# Designing an antibody against a Geobacter lipocalin-like protein

A methionine on a helical stretch of the target offers an antibody a long, flexible, nonpolar side chain to grip, with a glutamate and an asparagine on either side. The target is a lipocalin-like domain-containing protein from an unclassified Geobacter, possibly just one domain of it. All structures and outcomes here are predicted by models, and none has been checked by experiment.

Target sequence: MKRSLCLITIFMLIAIGCSKPETRLIGKWKSPTVQGFVAEFNKDNTGFTSTVVPGHAGKIAAEMNKLPFKWTISKDGKIKINEDKAEYFGKLAGNTLELEVNGATVVLEKAK

Starting antibody Fv: VH: EVQLLESGGGLVQPGGSLRLSCAASGFTLKDYIMSWVRQAPGKGLEWVSAINRDGSSTYYADSVKGRFTISRDNSKNTLYLQMNSLRAEDTAVYYCARLIMIPSIYIDLWGRGTLVTVSS VL: QSVLTQPPSVSAAPGQKVTISCSGSSSNIGSNAVSWYQQLPGTAPKLLIYDNNKRASGIPDRFSGSKSGTSATLGITGLQTGDEADYYCGTFDDNLDSLVFGGGTKLTVL

Numbering is sequential along each chain. Antibody residues are marked heavy or light, and all others belong to the target. Each design is built on the running best and compared with it.

## Design 1: light S31->D

Problem: What does light S31->D, in CDR-L1, do to the starting antibody?

Solution: Light S31->D is predicted to improve binding. Neither serine nor aspartate touches the target steadily. Elsewhere, heavy M101 gains contact with I60 and heavy I102 with N65, so the effect may be indirect, although the contacts do not show how. This design becomes the running best.

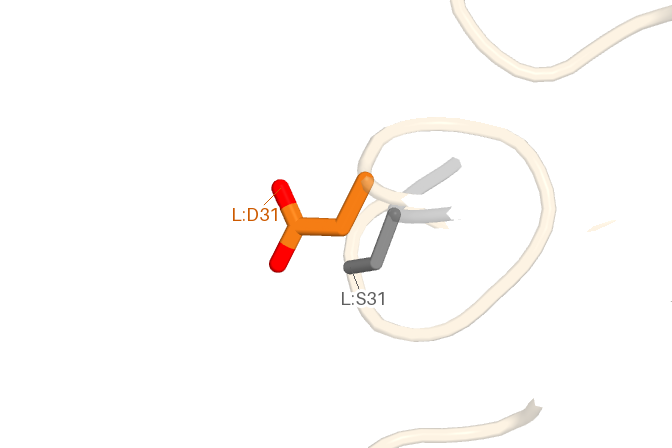
Light S31->D, with the old side chain gray and the new one orange; target residues, blue in these close-ups, are too distant to appear. These views use one predicted model apiece and draw its polar contacts as dashes; a bond that most other predictions lack is treated as absent in the text.

## Design 2: heavy M101->L

Problem: How does heavy M101->L, an exchange of nonpolar side chains in CDR-H3, affect the design?

Solution: With heavy M101->L, the antibody is a much poorer predicted binder. The methionine lies against I60, A61 and M64, whereas the leucine variant cannot be placed reliably on the target. This patch probably suits a slender, flexible chain better than a branched one. The methionine stays.

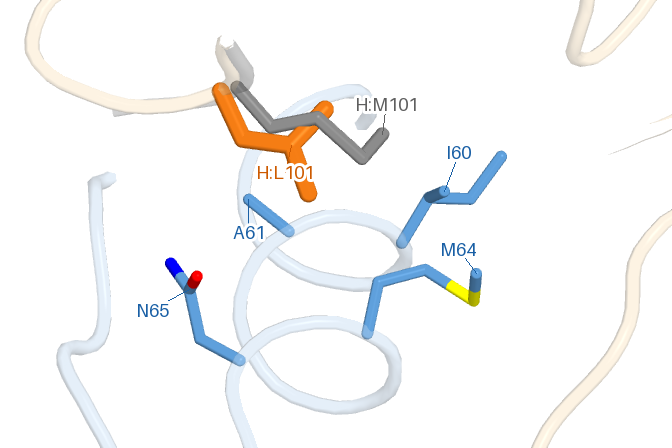
Heavy M101->L beside target I60, A61, M64 and N65.

## Design 3: heavy S57->K

Problem: What follows when heavy S57->K puts a positive charge in CDR-H2?

Solution: Heavy S57->K gives a better predicted binder. In the running best, the serine only grazes E63 and M64. Lysine reaches far enough to rest against E63 and form a salt bridge with it, which likely explains the gain. Heavy I102 also picks up V53, while heavy M101 loses I60. The mutation is carried forward.

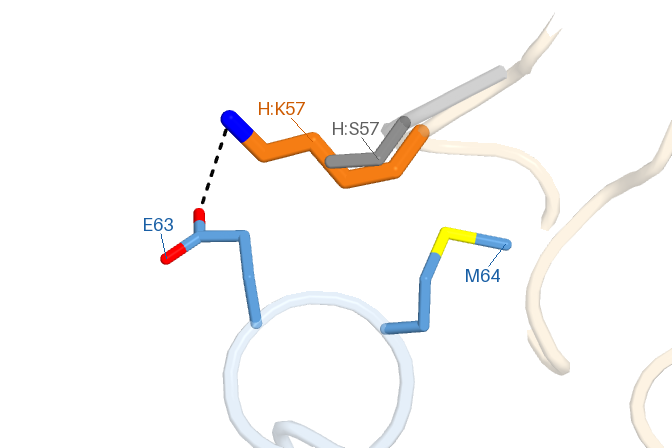
Heavy S57->K with target E63 and M64.

## Design 4: light D94->R and light D97->E

Problem: How does CDR-L3 respond to light D94->R together with light D97->E?

Solution: The pair is predicted to impair binding severely. Light D94 touches H56 and makes a backbone hydrogen bond with it, and light D97 hydrogen-bonds to the same histidine. Afterward, arginine still touches H56, glutamate merely brushes I60, and both bonds are gone. Heavy I102 loses V53 too. The lost bonds are a plausible cause, but neither mutation can be singled out. Both are dropped.

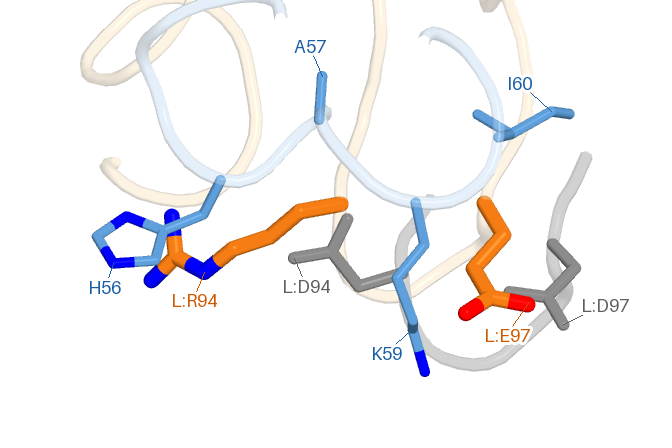
Light D94->R and light D97->E near target H56, A57, K59 and I60.

## Design 5: light N32->K and light D94->M

Problem: What happens with light N32->K in CDR-L1 and light D94->M in CDR-L3?

Solution: This design is predicted to bind far worse. Beforehand, light N32 just reaches A57 and light D94 engages H56. The variant has no dependable binding arrangement, so its contacts cannot be read. Either longer side chain might disturb the fit around the histidine. The running best stands.

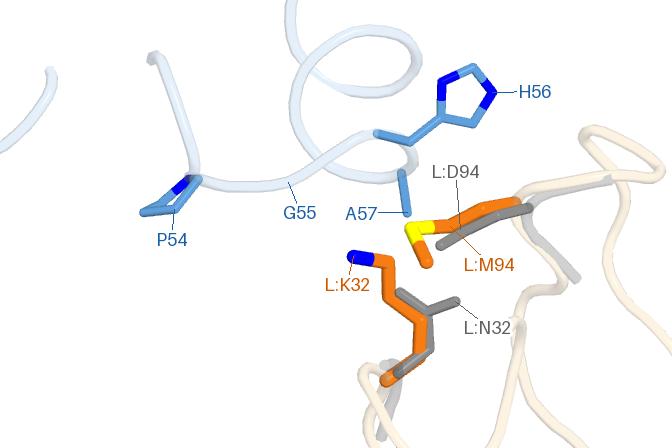
Light N32->K and light D94->M, overlaid on the earlier design's pose, near target P54, G55, H56 and A57.

## Design 6: heavy N52->V and heavy K57->Y

Problem: What is the effect of making CDR-H2 less polar with heavy N52->V and heavy K57->Y?

Solution: Together they make a much poorer predicted binder. Heavy N52 rests on M64 and heavy K57 pairs with E63, but the variant's position on the target is uncertain. Tyrosine cannot supply the salt bridge, and branched valine may fit badly beside M64. Either could contribute, and neither is kept.

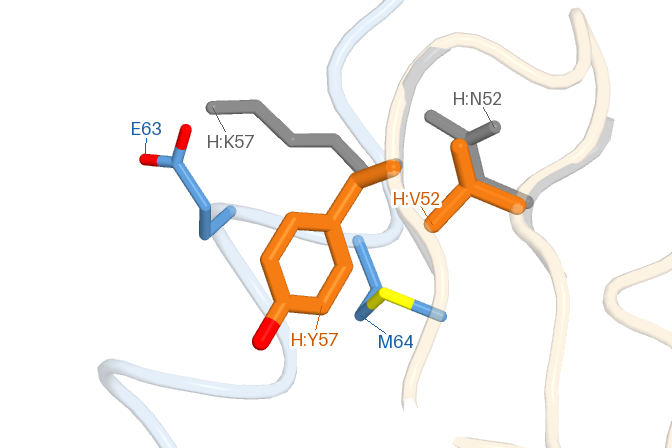
Heavy N52->V and heavy K57->Y, overlaid on the earlier design's pose, with target E63 and M64.

## Design 7: heavy D54->S

Problem: What does removing a CDR-H2 charge through heavy D54->S do?

Solution: Heavy D54->S leaves predicted binding about the same. Both side chains only skim P68, and heavy I102 loses its contact with N65. Proline offers no charged partner, which may be why the carboxylate matters little. The running best is unchanged.

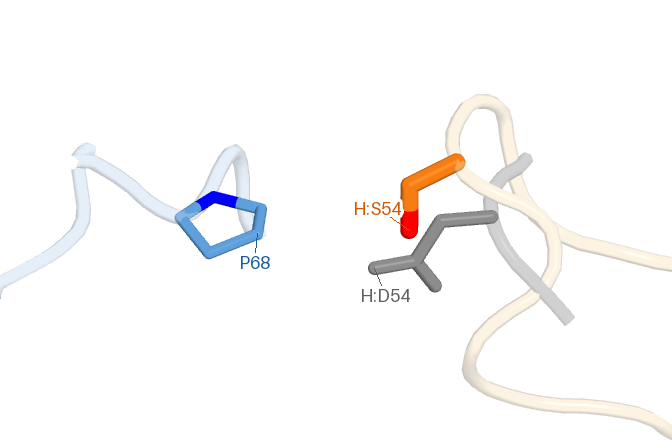
Heavy D54->S next to target P68.

## Design 8: heavy I33->S

Problem: How does the design fare with heavy I33->S in CDR-H1?

Solution: Heavy I33->S is predicted to impair binding. Isoleucine presses against M64, while serine makes no lasting contact. New hydrogen bonds form from heavy N52 to the M64 backbone and from heavy R53 to N65, but they apparently cannot make up for the lost nonpolar cover. The mutation is discarded.

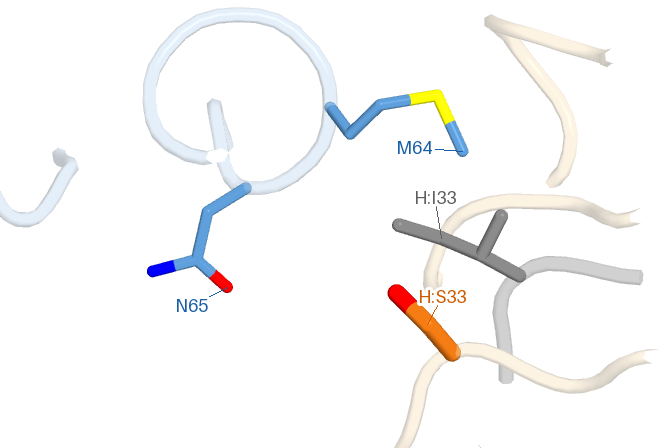
Heavy I33->S with target M64 and N65.

## Design 9: heavy N52->S and heavy R53->Y

Problem: What comes of the adjacent CDR-H2 mutations heavy N52->S and heavy R53->Y?

Solution: The antibody is predicted to bind worse. Serine keeps the asparagine's contact with M64. Arginine hydrogen-bonds to the N65 backbone and lies along L67, while tyrosine touches both residues and also bonds to N65. Such similar contacts do not explain the decline. Neither mutation is adopted.

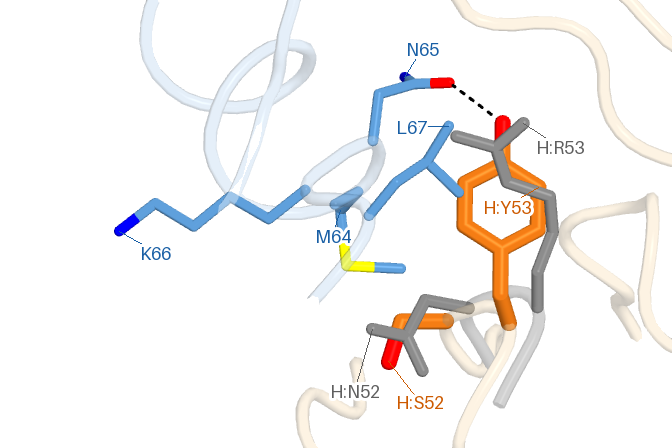
Heavy N52->S and heavy R53->Y beside target M64, N65, K66 and L67.

## Design 10: heavy I33->Y and heavy R53->K

Problem: What results from combining heavy I33->Y with heavy R53->K?

Solution: The combination is predicted to bind much worse. The original residues engage M64, N65 and L67, and without them no credible complex emerges. Tyrosine may be too bulky beside M64, or lysine may be an inadequate substitute for arginine despite sharing its charge. The running best remains.

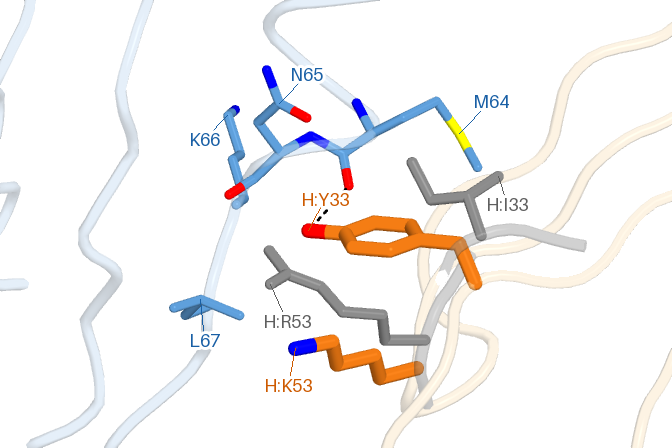
Heavy I33->Y and heavy R53->K near target M64, N65, K66 and L67.

## Design 11: heavy A50->M and heavy N52->G

Problem: In CDR-H2, heavy A50->M enlarges one side chain and heavy N52->G removes another. What is the net effect?

Solution: The result is a better predicted binder. Methionine settles against M64, which alanine hardly reaches, while glycine gives up most of the asparagine's contact there. Heavy R53 gains a backbone-to-backbone hydrogen bond with M64, heavy K30 gains a salt bridge with E83, and heavy I102 loses N65. Glycine may let the loop move closer while methionine adds nonpolar cover, though their shares cannot be separated. Both enter the running best.

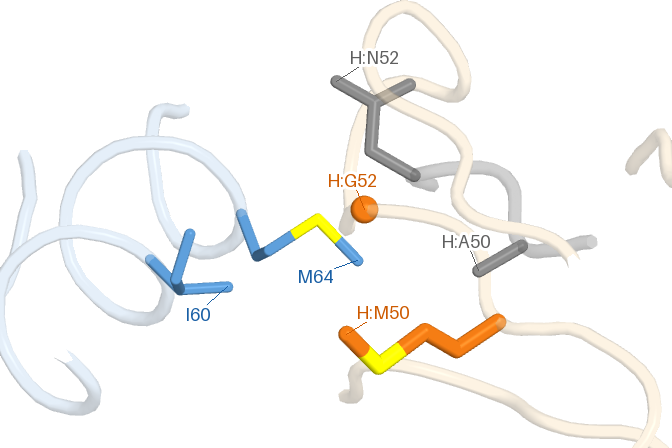
Heavy A50->M and heavy N52->G with target I60 and M64.

## Design 12: light A33->E

Problem: What does the negative charge from light A33->E do in CDR-L1?

Solution: Light A33->E makes little difference to predicted binding. Neither residue contacts the target consistently, so the charge seems to have no partner. The running best keeps its alanine.

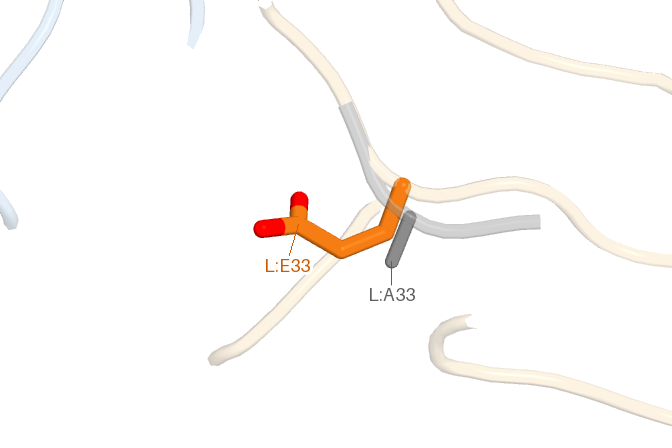
Light A33->E, with no target residue near enough to draw.

## Design 13: heavy I33->L and heavy D54->S

Problem: How do heavy I33->L and heavy D54->S perform together?

Solution: They are predicted to improve binding. Leucine touches M64 as isoleucine does, and serine touches P68 as aspartate does, so the contacts leave the gain unexplained. Heavy D54->S alone is neutral in design 7, hinting that leucine fits better, but the surrounding loop has since changed. Both mutations are carried forward.

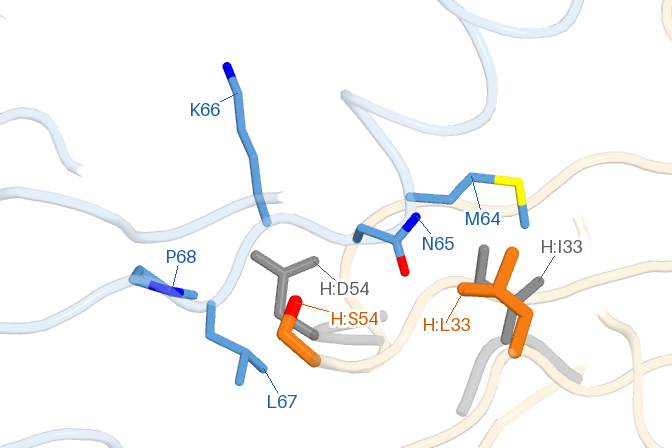
Heavy I33->L and heavy D54->S alongside target M64, N65, K66, L67 and P68.

## Design 14: heavy I51->K and light D97->E

Problem: What happens when heavy I51->K in CDR-H2 accompanies light D97->E?

Solution: This design is a far poorer predicted binder. Heavy position 51 only brushes M64 before and after, while the glutamate keeps the hydrogen bond to H56 and adds contact with I60. These contacts do not account for the loss. Heavy I51 typically points into the antibody's core, where a charge could be costly, but light D97->E also appears in design 4 and remains a suspect. Both are dropped.

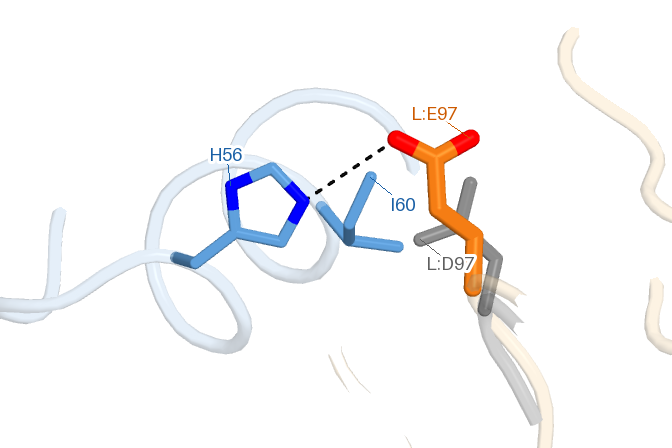
Light D97->E with target H56 and I60.

## Design 15: heavy M50->N and light D97->L

Problem: What is the outcome of heavy M50->N paired with light D97->L?

Solution: The pair is predicted to bind worse. Asparagine scarcely reaches M64, which methionine covers, and leucine trades the H56 hydrogen bond for contact with I60. Heavy I102 also loses T51. Each mutation removes a well-matched interaction, so either may contribute. The running best is retained.

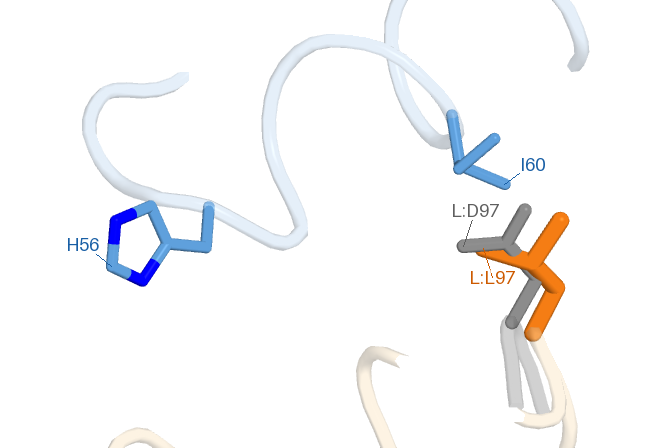
Light D97->L beside target H56 and I60.

## The final design

Design 13 is the overall best and a far better predicted binder than the start, with a confidently modelled interface. It carries light S31->D and heavy I33->L, A50->M, N52->G, D54->S and S57->K.

Final sequence: VH: EVQLLESGGGLVQPGGSLRLSCAASGFTLKDYLMSWVRQAPGKGLEWVSMIGRSGSKTYYADSVKGRFTISRDNSKNTLYLQMNSLRAEDTAVYYCARLIMIPSIYIDLWGRGTLVTVSS VL: QSVLTQPPSVSAAPGQKVTISCSGSSSNIGDNAVSWYQQLPGTAPKLLIYDNNKRASGIPDRFSGSKSGTSATLGITGLQTGDEADYYCGTFDDNLDSLVFGGGTKLTVL

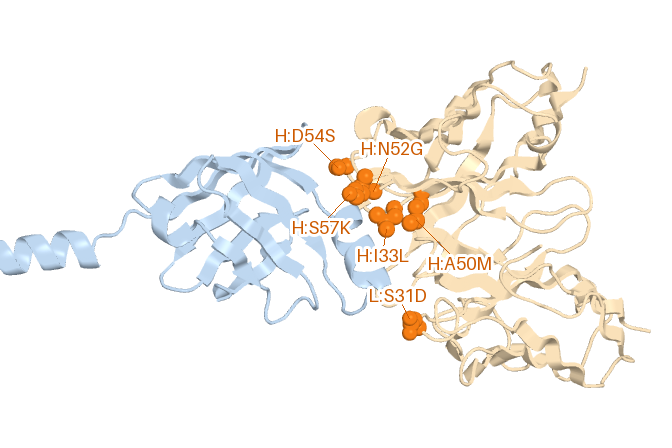
The final complex, with the target pale blue, the antibody pale orange and side chains that differ from the start as orange spheres.

## What this target wants

The predictions favor nonpolar cover around M64 from heavy L33, M50 and Y59, with glycine at heavy 52 accompanying that methionine. Heavy M101 and light F92 cover I60 and its neighboring alanines, while heavy I102 meets T51, V53 and A61.

Around this center, they favor light D94 and D97 hydrogen-bonded to H56, heavy K30 paired with E83, and heavy R53 bonded to the M64 backbone and lying along N65 and L67. Lysine is favored over serine at heavy 57, although in the final model it rests on M64 without the E63 salt bridge. Serine suffices beside P68, and light D31 appears to help indirectly.

The clearest things to avoid are leucine at heavy 101 and serine at heavy 33. The models also disfavor every design that replaces light D94, light D97 or heavy R53, or puts tyrosine at heavy 33 or 57, lysine at heavy 51 or asparagine at heavy 50. Those warnings are less certain, because each comes from paired mutations.